Biochemist: The target is the phosphohistidine phosphatase SixA: MQVIFMRHGEAQNYNDNDAERQLTQLGQQQAAETAQHLLSQYQPDAFVVSPYVRAQQTLEALRQFAPEIPVIVQPNITPGDDPLQALHSLMDVDGECVVVVCHMPIVAKMAAQLTADEPEPFSLAEARIFETVFIAPNMGHEIGRYVPKQY

The starting design is a 93-residue minibinder: MSEEKRRRLERAKKFMDALLDTVIYVGFQIARETGNEELKELAEELKELKGSLSDEEKEVLKRTLALFPSKIVGRRILKAYNKIRSEIKELEQ

Backbone model:
């Protein structure tokens, strides 16, 4: 199976409600660029997203062209959550190509656990694609990545 | 045994250890969350058998995975286990 980890696009500055911070115009453009790349190269059949607004808005760039693909809002892939518990919570997702949209630092830590590597920071709206037997530590390897324009 | 065979055997054993460690860890978490004592006992037994490649290890694994909530995950794990078990046994001949 494939799993695609994607960081949310650029978000507006802090305003006392971190979970409700929205994408900037640049963040929307970043998400759209990555979404076009992913949909041209892969066939997603499930979406997993953080409950945070900026992650959901990032996923919307994919959903505009794939509205029938099921979406799972996963409460334990927020920035401060435990990466191992987060990674294991994805095991039950029904799909052969799963896109997971969440945050730094947890997205880098989950990707590193999947490959048994050191965490490497994600750029805004970066996607990394892994082939894996199932979603668990040391079960997968990276097969591609895409970084949209950052400016 | 050739250098290539030795490397393949080492990789296969590391992968099996990681696979079984994941089943054991997740089995204990599900058992704790649901209060399933049978699953807890199976995960404990699987931990004791880990790496034996015995028919008992395979049977305990199957019983453990039967108590997992996801049928898809259980099938993927068992398929991977059988493939790797066969590879290790072939390479040790």
């Amino acid at each position: 199976m494939q799993v695609i980890f994607m960081r949310h696009g650029e978000a507006q500055n802090y305003n006392d409600n971190d979970a409700e911070r929205q994408l900037t115009q640049l963040g929307q453009q970043q998400a759209a660029e990555t979404a076009q790349h992913l949909l041209s190269q892969y066939q997603p059949d499930a979406f997993v997203v953080s409950p945070y607004v900026r992650a959901q808005q990032t996923l919307e760039a994919l959903r505009q062209f794939a509205p029938e693909i099921p979406v799972i809002v996963q409460p334990n892939i927020t920035p401060g959550d435990d990466p191992l518990q987060a990674l294991h919570s994805l095991m039950d997702v029904d799909g052969e190509c799963v896109v997971v949209v969440c945050h730094m630092p947890i997205v880098a830590k989950m990707a590193a656990q999947l490959t048994a590597d050191e965490p490497e920071p994600f750029s805004l709206a970066e996607a990394r694609i892994f082939e894996t037997v199932f979603i668990a530590p040391n079960m997968g390897h990276e097969i591609g990545r895409y970084v949209p324009k950052q400016y | 045994m050739s250098e290539e065979k030795r490397r393949r055997l080492e990789r296969a054993k590391k992968f099996m250890d990681a696979l079984l460690d994941t089943v054991i860890y997740v089995g204990f978490q599900i058992a704790r969350e649901t209060g399933n004592e049978e699953l807890k006992e199976l995960a404990e037994e699987l931990k004791e058998l880990k790496g034996s490649l015995s028919d008992e290890e395979k049977e305990v694994l199957k019983r453990t995975l039967a108590l997992f909530p996801s049928k898809i995950v259980g099938r993927r794990i068992l398929k991977a286990y059988n493939k790797i078990r066969s590879e290790i046994k072939e390479l040790e001949q």

Where do they meet?

Structural biologist: All structures and binding outcomes here come from computation rather than measurement. The target offers a helix carrying Leu84, His88 and Met91, an acidic loop with Asp92 and Asp94, and a largely hydrophobic loop from Val133 to Met139. The binder faces these with helix 1, through Phe15, Ala18, Leu19, Thr22, Tyr25 and Val26, and helix 4, through Ile72, Val73, Arg76 and Ile77.

Biochemist: Call the best design so far the incumbent. If it acquires leucine 19 to phenylalanine and arginine 76 to tryptophan, which way does binding move?

Structural biologist: Sharply downward, the predictions say. Leu19 rests on the target's Phe134 and Met139, while Arg76 touches target Met1 and hydrogen-bonds to the Gly95 backbone. The mutant has no reliable placement. Either larger ring might crowd the interface, but their effects are not separated.

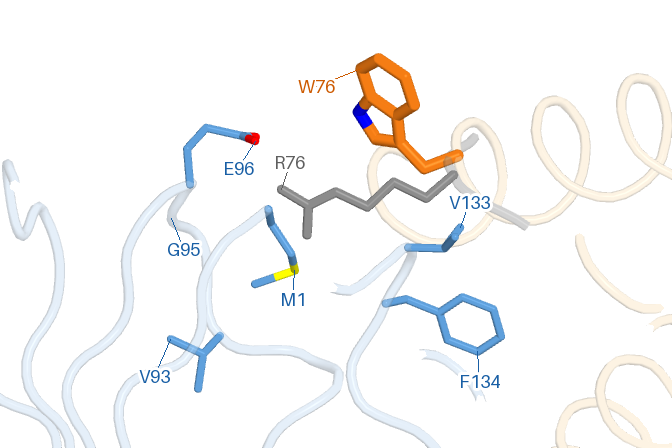
Arginine 76 to tryptophan, overlaid on the earlier pose, with the old side chain gray, the new one orange and target residues including Met1 and Gly95 blue. Here and below, any dashes link polar atoms that lie close in one sampled model; some don't hold up in repeat predictions, and the text doesn't count them.

Biochemist: Would arginine 76 to leucine alone make the binder better?

Structural biologist: Probably not; predicted binding is far worse, with no dependable pose. Leucine's side chain cannot donate a hydrogen bond to target Gly95, which suggests that polar contact with this loop matters.

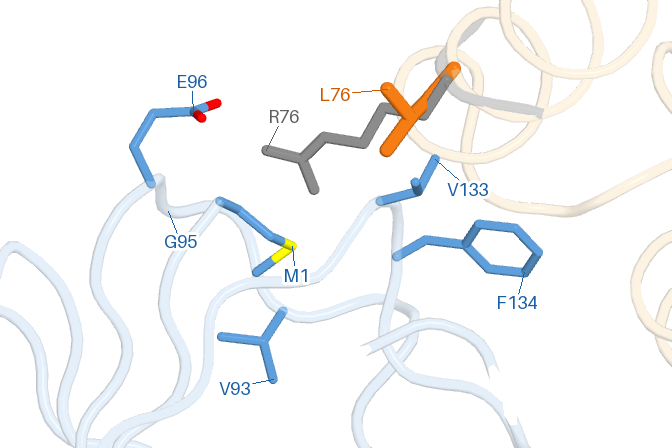
Arginine 76 to leucine, overlaid on the earlier pose near target Met1, Gly95 and Glu96.

Biochemist: Suppose glutamine 29 to asparagine is introduced. What happens to binding?

Structural biologist: Little change is predicted. Gln29, on helix 1, only grazes target His88, so the shorter amide apparently loses little by falling out of reach.

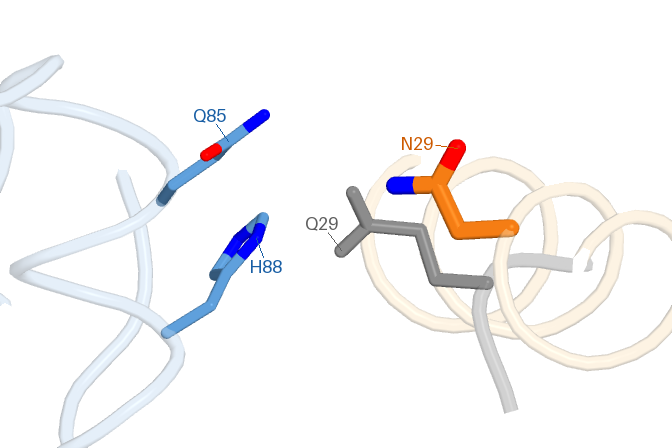
Glutamine 29 to asparagine, with target Gln85 and His88.

Biochemist: Is complex formation favoured or disfavoured by proline 69 to leucine?

Structural biologist: Strongly disfavoured, by prediction. Pro69 sits in a binder loop without a steady target contact, yet the mutant cannot be placed reliably. The contacts don't explain it.

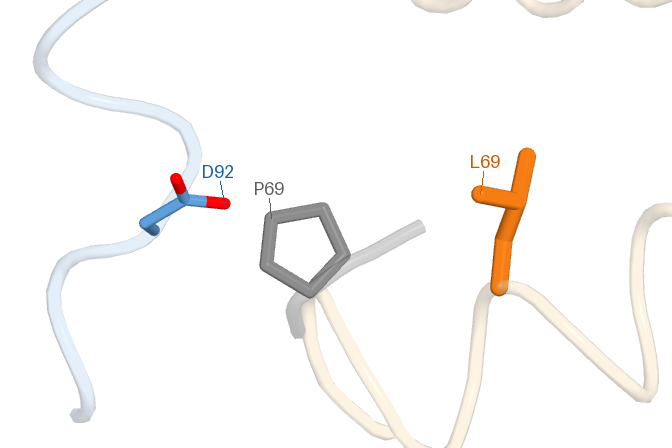
Proline 69 to leucine, overlaid on the earlier pose near target Asp92.

Biochemist: Does tyrosine 25 to asparagine improve, impair or maintain binding?

Structural biologist: It is expected to maintain it. Tyr25 lies against target Leu84 and His88, and asparagine keeps neither contact, so that packing seems dispensable. The incumbent stays.

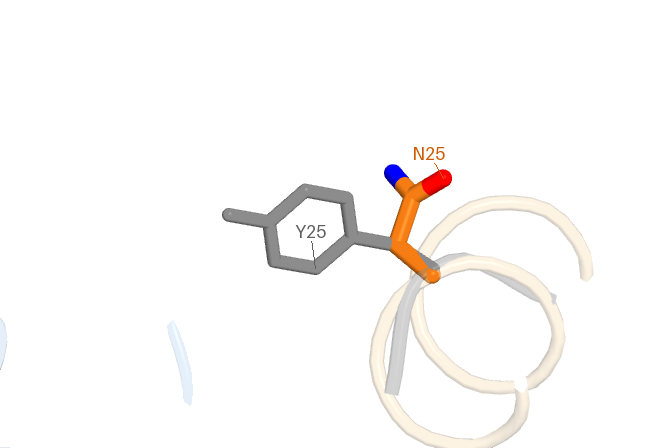
Tyrosine 25 to asparagine, with the old binder overlaid on the new pose and no target residue near enough to draw.

Biochemist: Which way does binding move with arginine 76 to asparagine plus isoleucine 77 to asparagine?

Structural biologist: Downward in the predictions, with no trustworthy pose. Asparagine may be too short to replace Arg76's bond to target Gly95, and too polar to replace Ile77 against target Phe134. Either could be responsible.

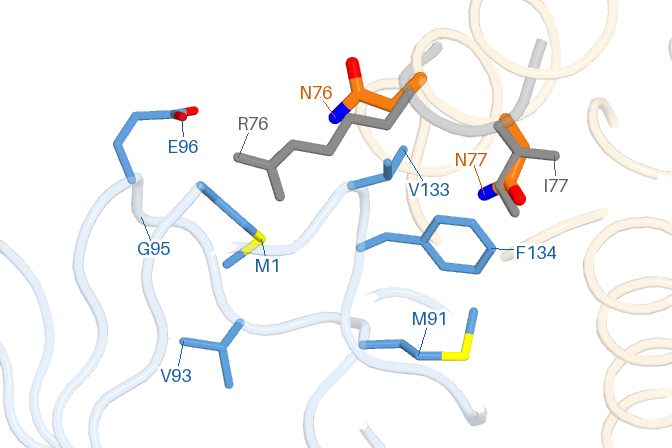
Arginine 76 and isoleucine 77 to asparagine, overlaid on the earlier pose near target Met91, Gly95 and Phe134.

Biochemist: Would phenylalanine 15 to tyrosine with serine 70 to threonine make a better binder?

Structural biologist: Probably not; modelled binding looks unchanged. Phe15 packs against target Val133 and Met139, whereas tyrosine only brushes Asn138 and Met139, and binder Thr22 loses target Phe134. In the binder's loop, Thr70 keeps serine's contact with target Asp92 and adds a hydrogen bond. Gains and losses may cancel.

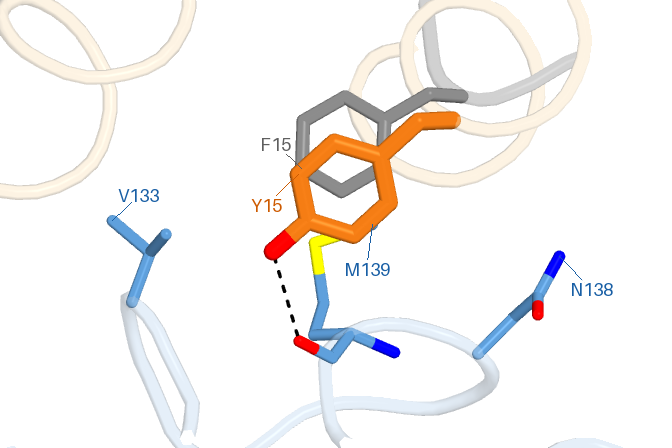
Phenylalanine 15 to tyrosine, with target Val133, Asn138 and Met139.

Biochemist: What happens with alanine 80 to glycine?

Structural biologist: Predicted binding hardly moves. Either residue on helix 4 just skims target Val133, so the methyl seems to add little here. Binder Tyr25 also loses target Leu84, without evident cost.

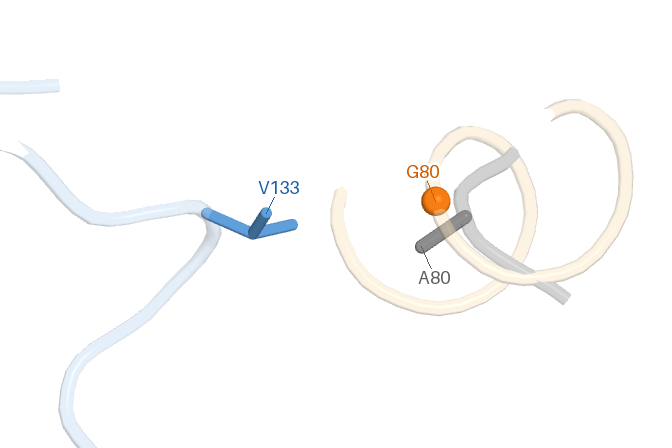
Alanine 80 to glycine, beside target Val133.

Biochemist: Does proline 69 to arginine favour or disfavour the complex?

Structural biologist: Neither, as modelled. Arginine lightly touches target Asp92, where proline has no lasting contact. Proline itself therefore seems inessential, despite the leucine result. The starting design remains the incumbent.

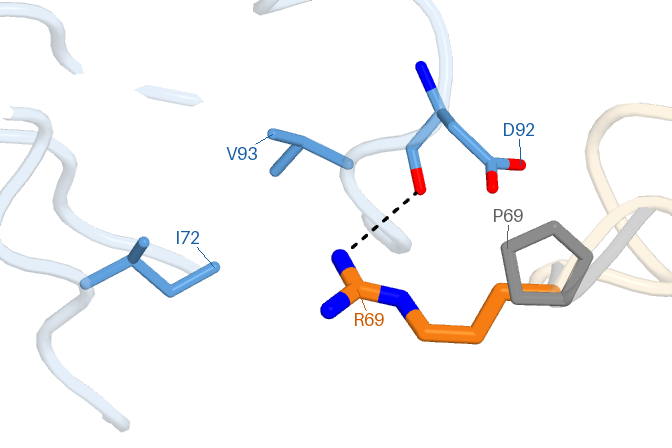
Proline 69 to arginine, with the old binder overlaid on the new pose near the target's Ile72, Asp92 and Val93.

Biochemist: What is your estimate for isoleucine 77 to alanine?

Structural biologist: It greatly improves predicted binding, and this design becomes the incumbent. Alanine still meets target Phe134. Binder Ala18, Ile72 and Lys83 gain contacts with target Met139, Asp92 and Val133 respectively, while binder Phe15 loses target Val133 and binder Thr22 loses target Phe134. Plausibly, replacing the branched side chain with a methyl lets the helices settle better around that ring.

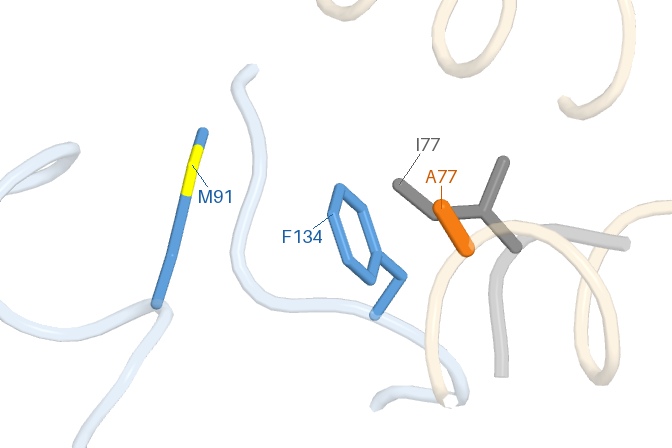
Isoleucine 77 to alanine, with target Met91 and Phe134.

Biochemist: If that incumbent acquires alanine 18 to tryptophan and isoleucine 72 to asparagine, where does binding go?

Structural biologist: Steeply downward, by prediction, and the pose becomes uncertain. Ala18 fits against target Asn138 and Met139, and Ile72 against target Asp92 and Asp94. Tryptophan may not fit alanine's space, though neither mutation is tested alone.

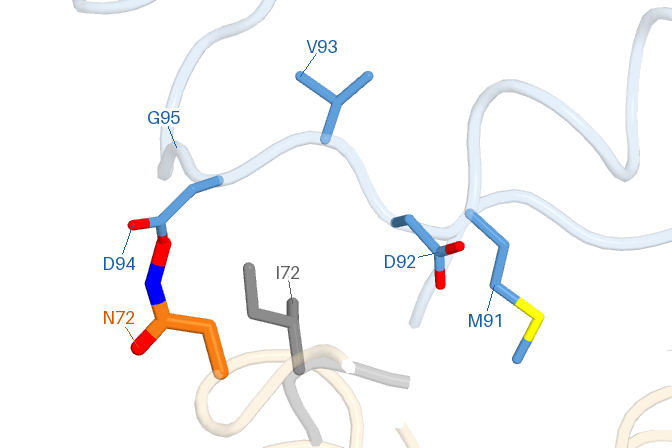
Isoleucine 72 to asparagine, with target Asp92, Val93 and Asp94.

Biochemist: Would lysine 83 to phenylalanine make it better?

Structural biologist: Probably not; computed binding looks the same. Both side chains reach from helix 4 to target Val133, and lysine's aliphatic stem may already supply what a ring can.

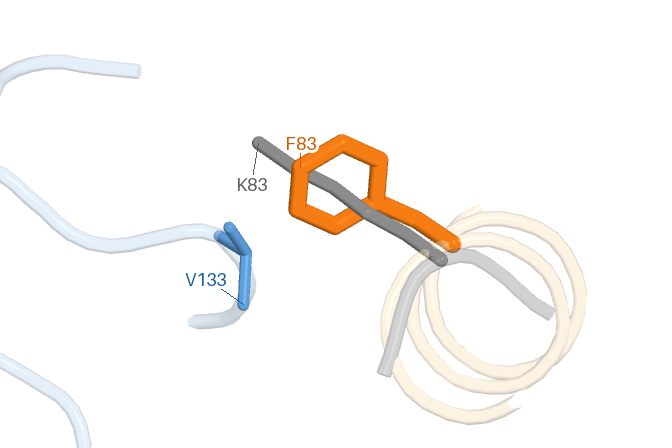
Lysine 83 to phenylalanine, beside target Val133.

Biochemist: Suppose valine 73 to tyrosine is introduced. What follows?

Structural biologist: Binding is predicted to weaken greatly. Val73 sits on target Met91 and Asp92. Tyrosine keeps Met91 but trades Asp92 for Phe134, and binder Arg76 now also packs against target Met91. The ring may disturb how helix 4 sits, despite these new contacts.

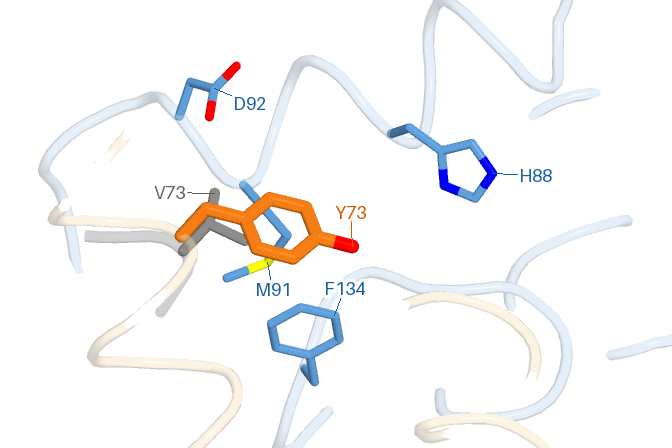
Valine 73 to tyrosine, with target His88, Met91, Asp92 and Phe134.

Biochemist: Is the complex favoured or disfavoured by serine 70 to glutamate?

Structural biologist: Disfavoured, in the model. In this incumbent Ser70 scarcely reaches target Asp92. Glutamate presses against it, bringing two negative charges together, so repulsion is a likely cause. Binder Ala18 also loses target Met139.

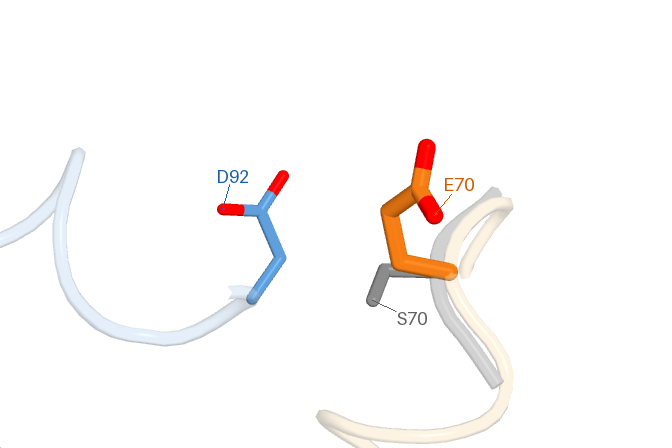
Serine 70 to glutamate, beside target Asp92.

Biochemist: Does alanine 80 to phenylalanine improve, impair or maintain binding?

Structural biologist: It is expected to impair it severely. Ala80 now packs against target Val133. Phenylalanine keeps that and adds target Met139, but binder Lys83 loses its own contact with Val133. With glycine tolerated in the starting design, the limit appears to be space.

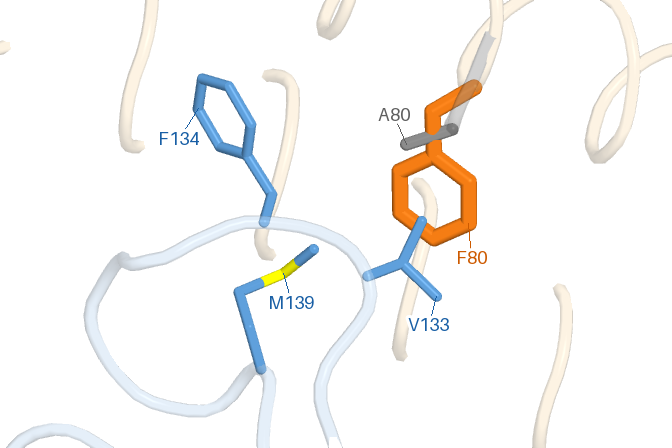
Alanine 80 to phenylalanine, with target Val133, Phe134 and Met139.

Biochemist: Which direction does binding take with phenylalanine 15 to aspartate?

Structural biologist: Upward, by prediction, so Asp15 joins Ala77 in the incumbent. Phe15 leans on target Met139, whereas aspartate only grazes it and Asn138. Binder Arg76 also loses a hydrogen bond to the target's Met91 backbone. These contacts don't account for the gain.

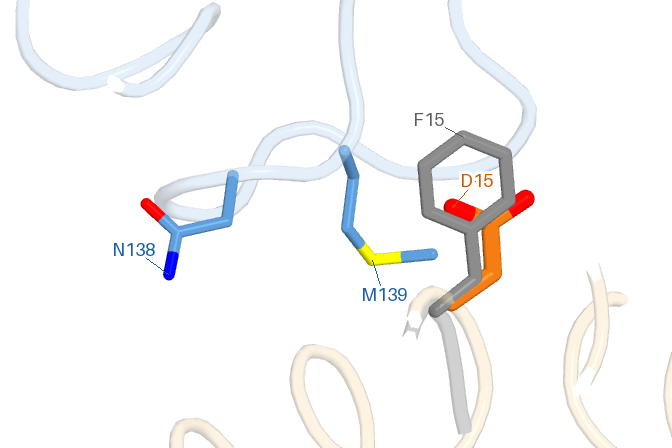
Phenylalanine 15 to aspartate, with target Asn138 and Met139.

Biochemist: Would isoleucine 72 to methionine make the binder better?

Structural biologist: Probably not; the prediction is about level. Methionine keeps target Asp92 and Asp94 and adds Val93, while binder Arg76 loses target Met1. Extra nonpolar reach seems to offer little on this acidic loop.

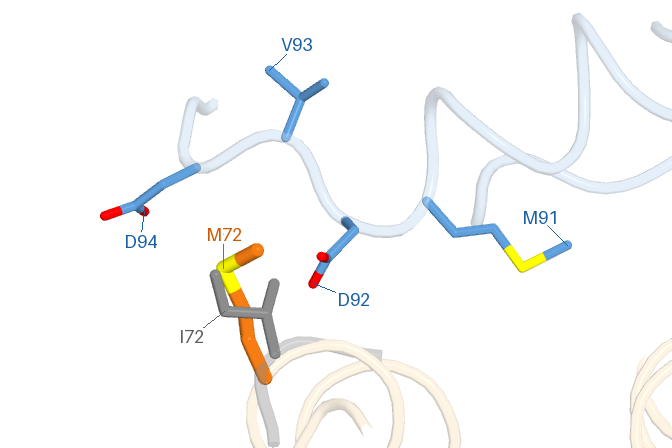
Isoleucine 72 to methionine, with target Asp92, Val93 and Asp94.

Biochemist: Suppose isoleucine 72 to glutamate and arginine 76 to histidine come in together. What happens?

Structural biologist: Predicted binding improves, and both are kept. Glu72 retains target Asp92 but lets go of Asp94. Before the change, Arg76 touches target Met1 and Phe134, bonds to the Val93 and Gly95 backbones and forms a salt bridge with Glu96. His76 instead lies against target Asp92, Val93, Asp94 and Phe134, hydrogen-bonding to Asp94 and the Met91 backbone.

Elsewhere, binder Arg75 gains a salt bridge to target Asp94, binder Lys14 a hydrogen bond to target Asn138, and binder Ala80 contact with target Phe134, while binder Lys83 leaves target Val133. A compact polar ring may suit this loop, and Glu72 may leave Asp94 free for Arg75, but neither mutation can take the credit alone.

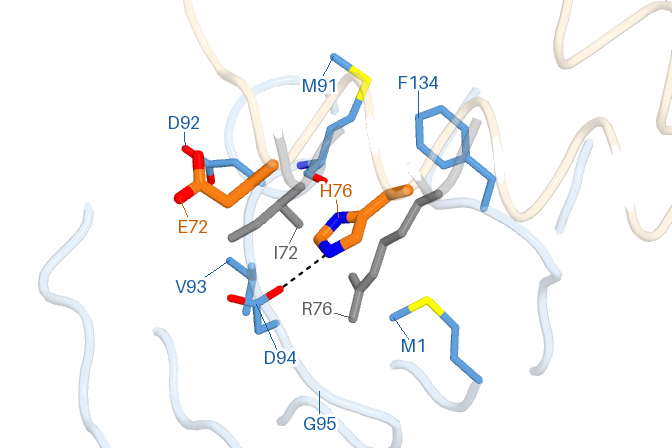
Arginine 76 to histidine and isoleucine 72 to glutamate, with target Met91, Asp92, Asp94 and Phe134.

Biochemist: Which design is best overall?

Structural biologist: The one carrying Asp15, Glu72, His76 and Ala77. It is predicted to bind far better than the start, with a confidently modelled interface: MSEEKRRRLERAKKDMDALLDTVIYVGFQIARETGNEELKELAEELKELKGSLSDEEKEVLKRTLALFPSKEVGRHALKAYNKIRSEIKELEQ

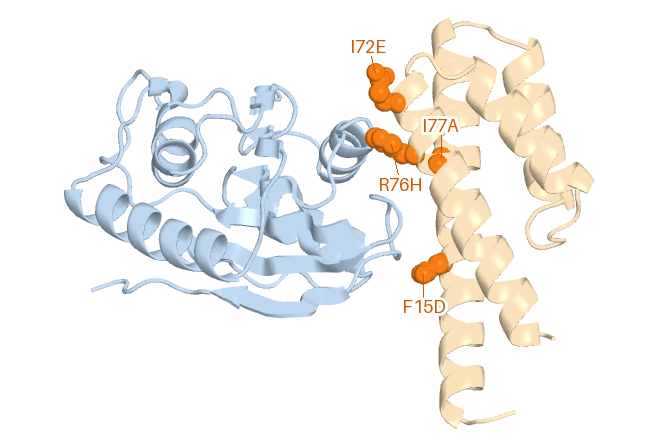
The whole final complex, with the target pale blue, the binder pale orange and side chains that differ from the start as orange spheres.

Biochemist: So what does this target want from a binder?

Structural biologist: The predictions favour compact side chains on binder helix 4: Ala77 against target Phe134, Ala80 against target Val133 and Phe134, and Val73 against target Met91 and Asp92. For the acidic loop they favour polar partners, with binder His76 hydrogen-bonding and Arg75 pairing with target Asp94, in the company of binder Glu72.

On helix 1, Ala18, Leu19 and Thr22 cover the target's hydrophobic loop and Lys14 bonds to its Asn138. Binder Tyr25 and Val26 meet target His88, although the tyrosine seems optional, and position 15 does better with aspartate than phenylalanine.

The predictions argue against large rings at binder positions 73 and 80, leucine at 69 or 76, and a negative charge at 70. Large rings at 18 and 19 are suspect too, though seen only in paired mutations. Overall, they favour close fit and suitable polar partners over added bulk.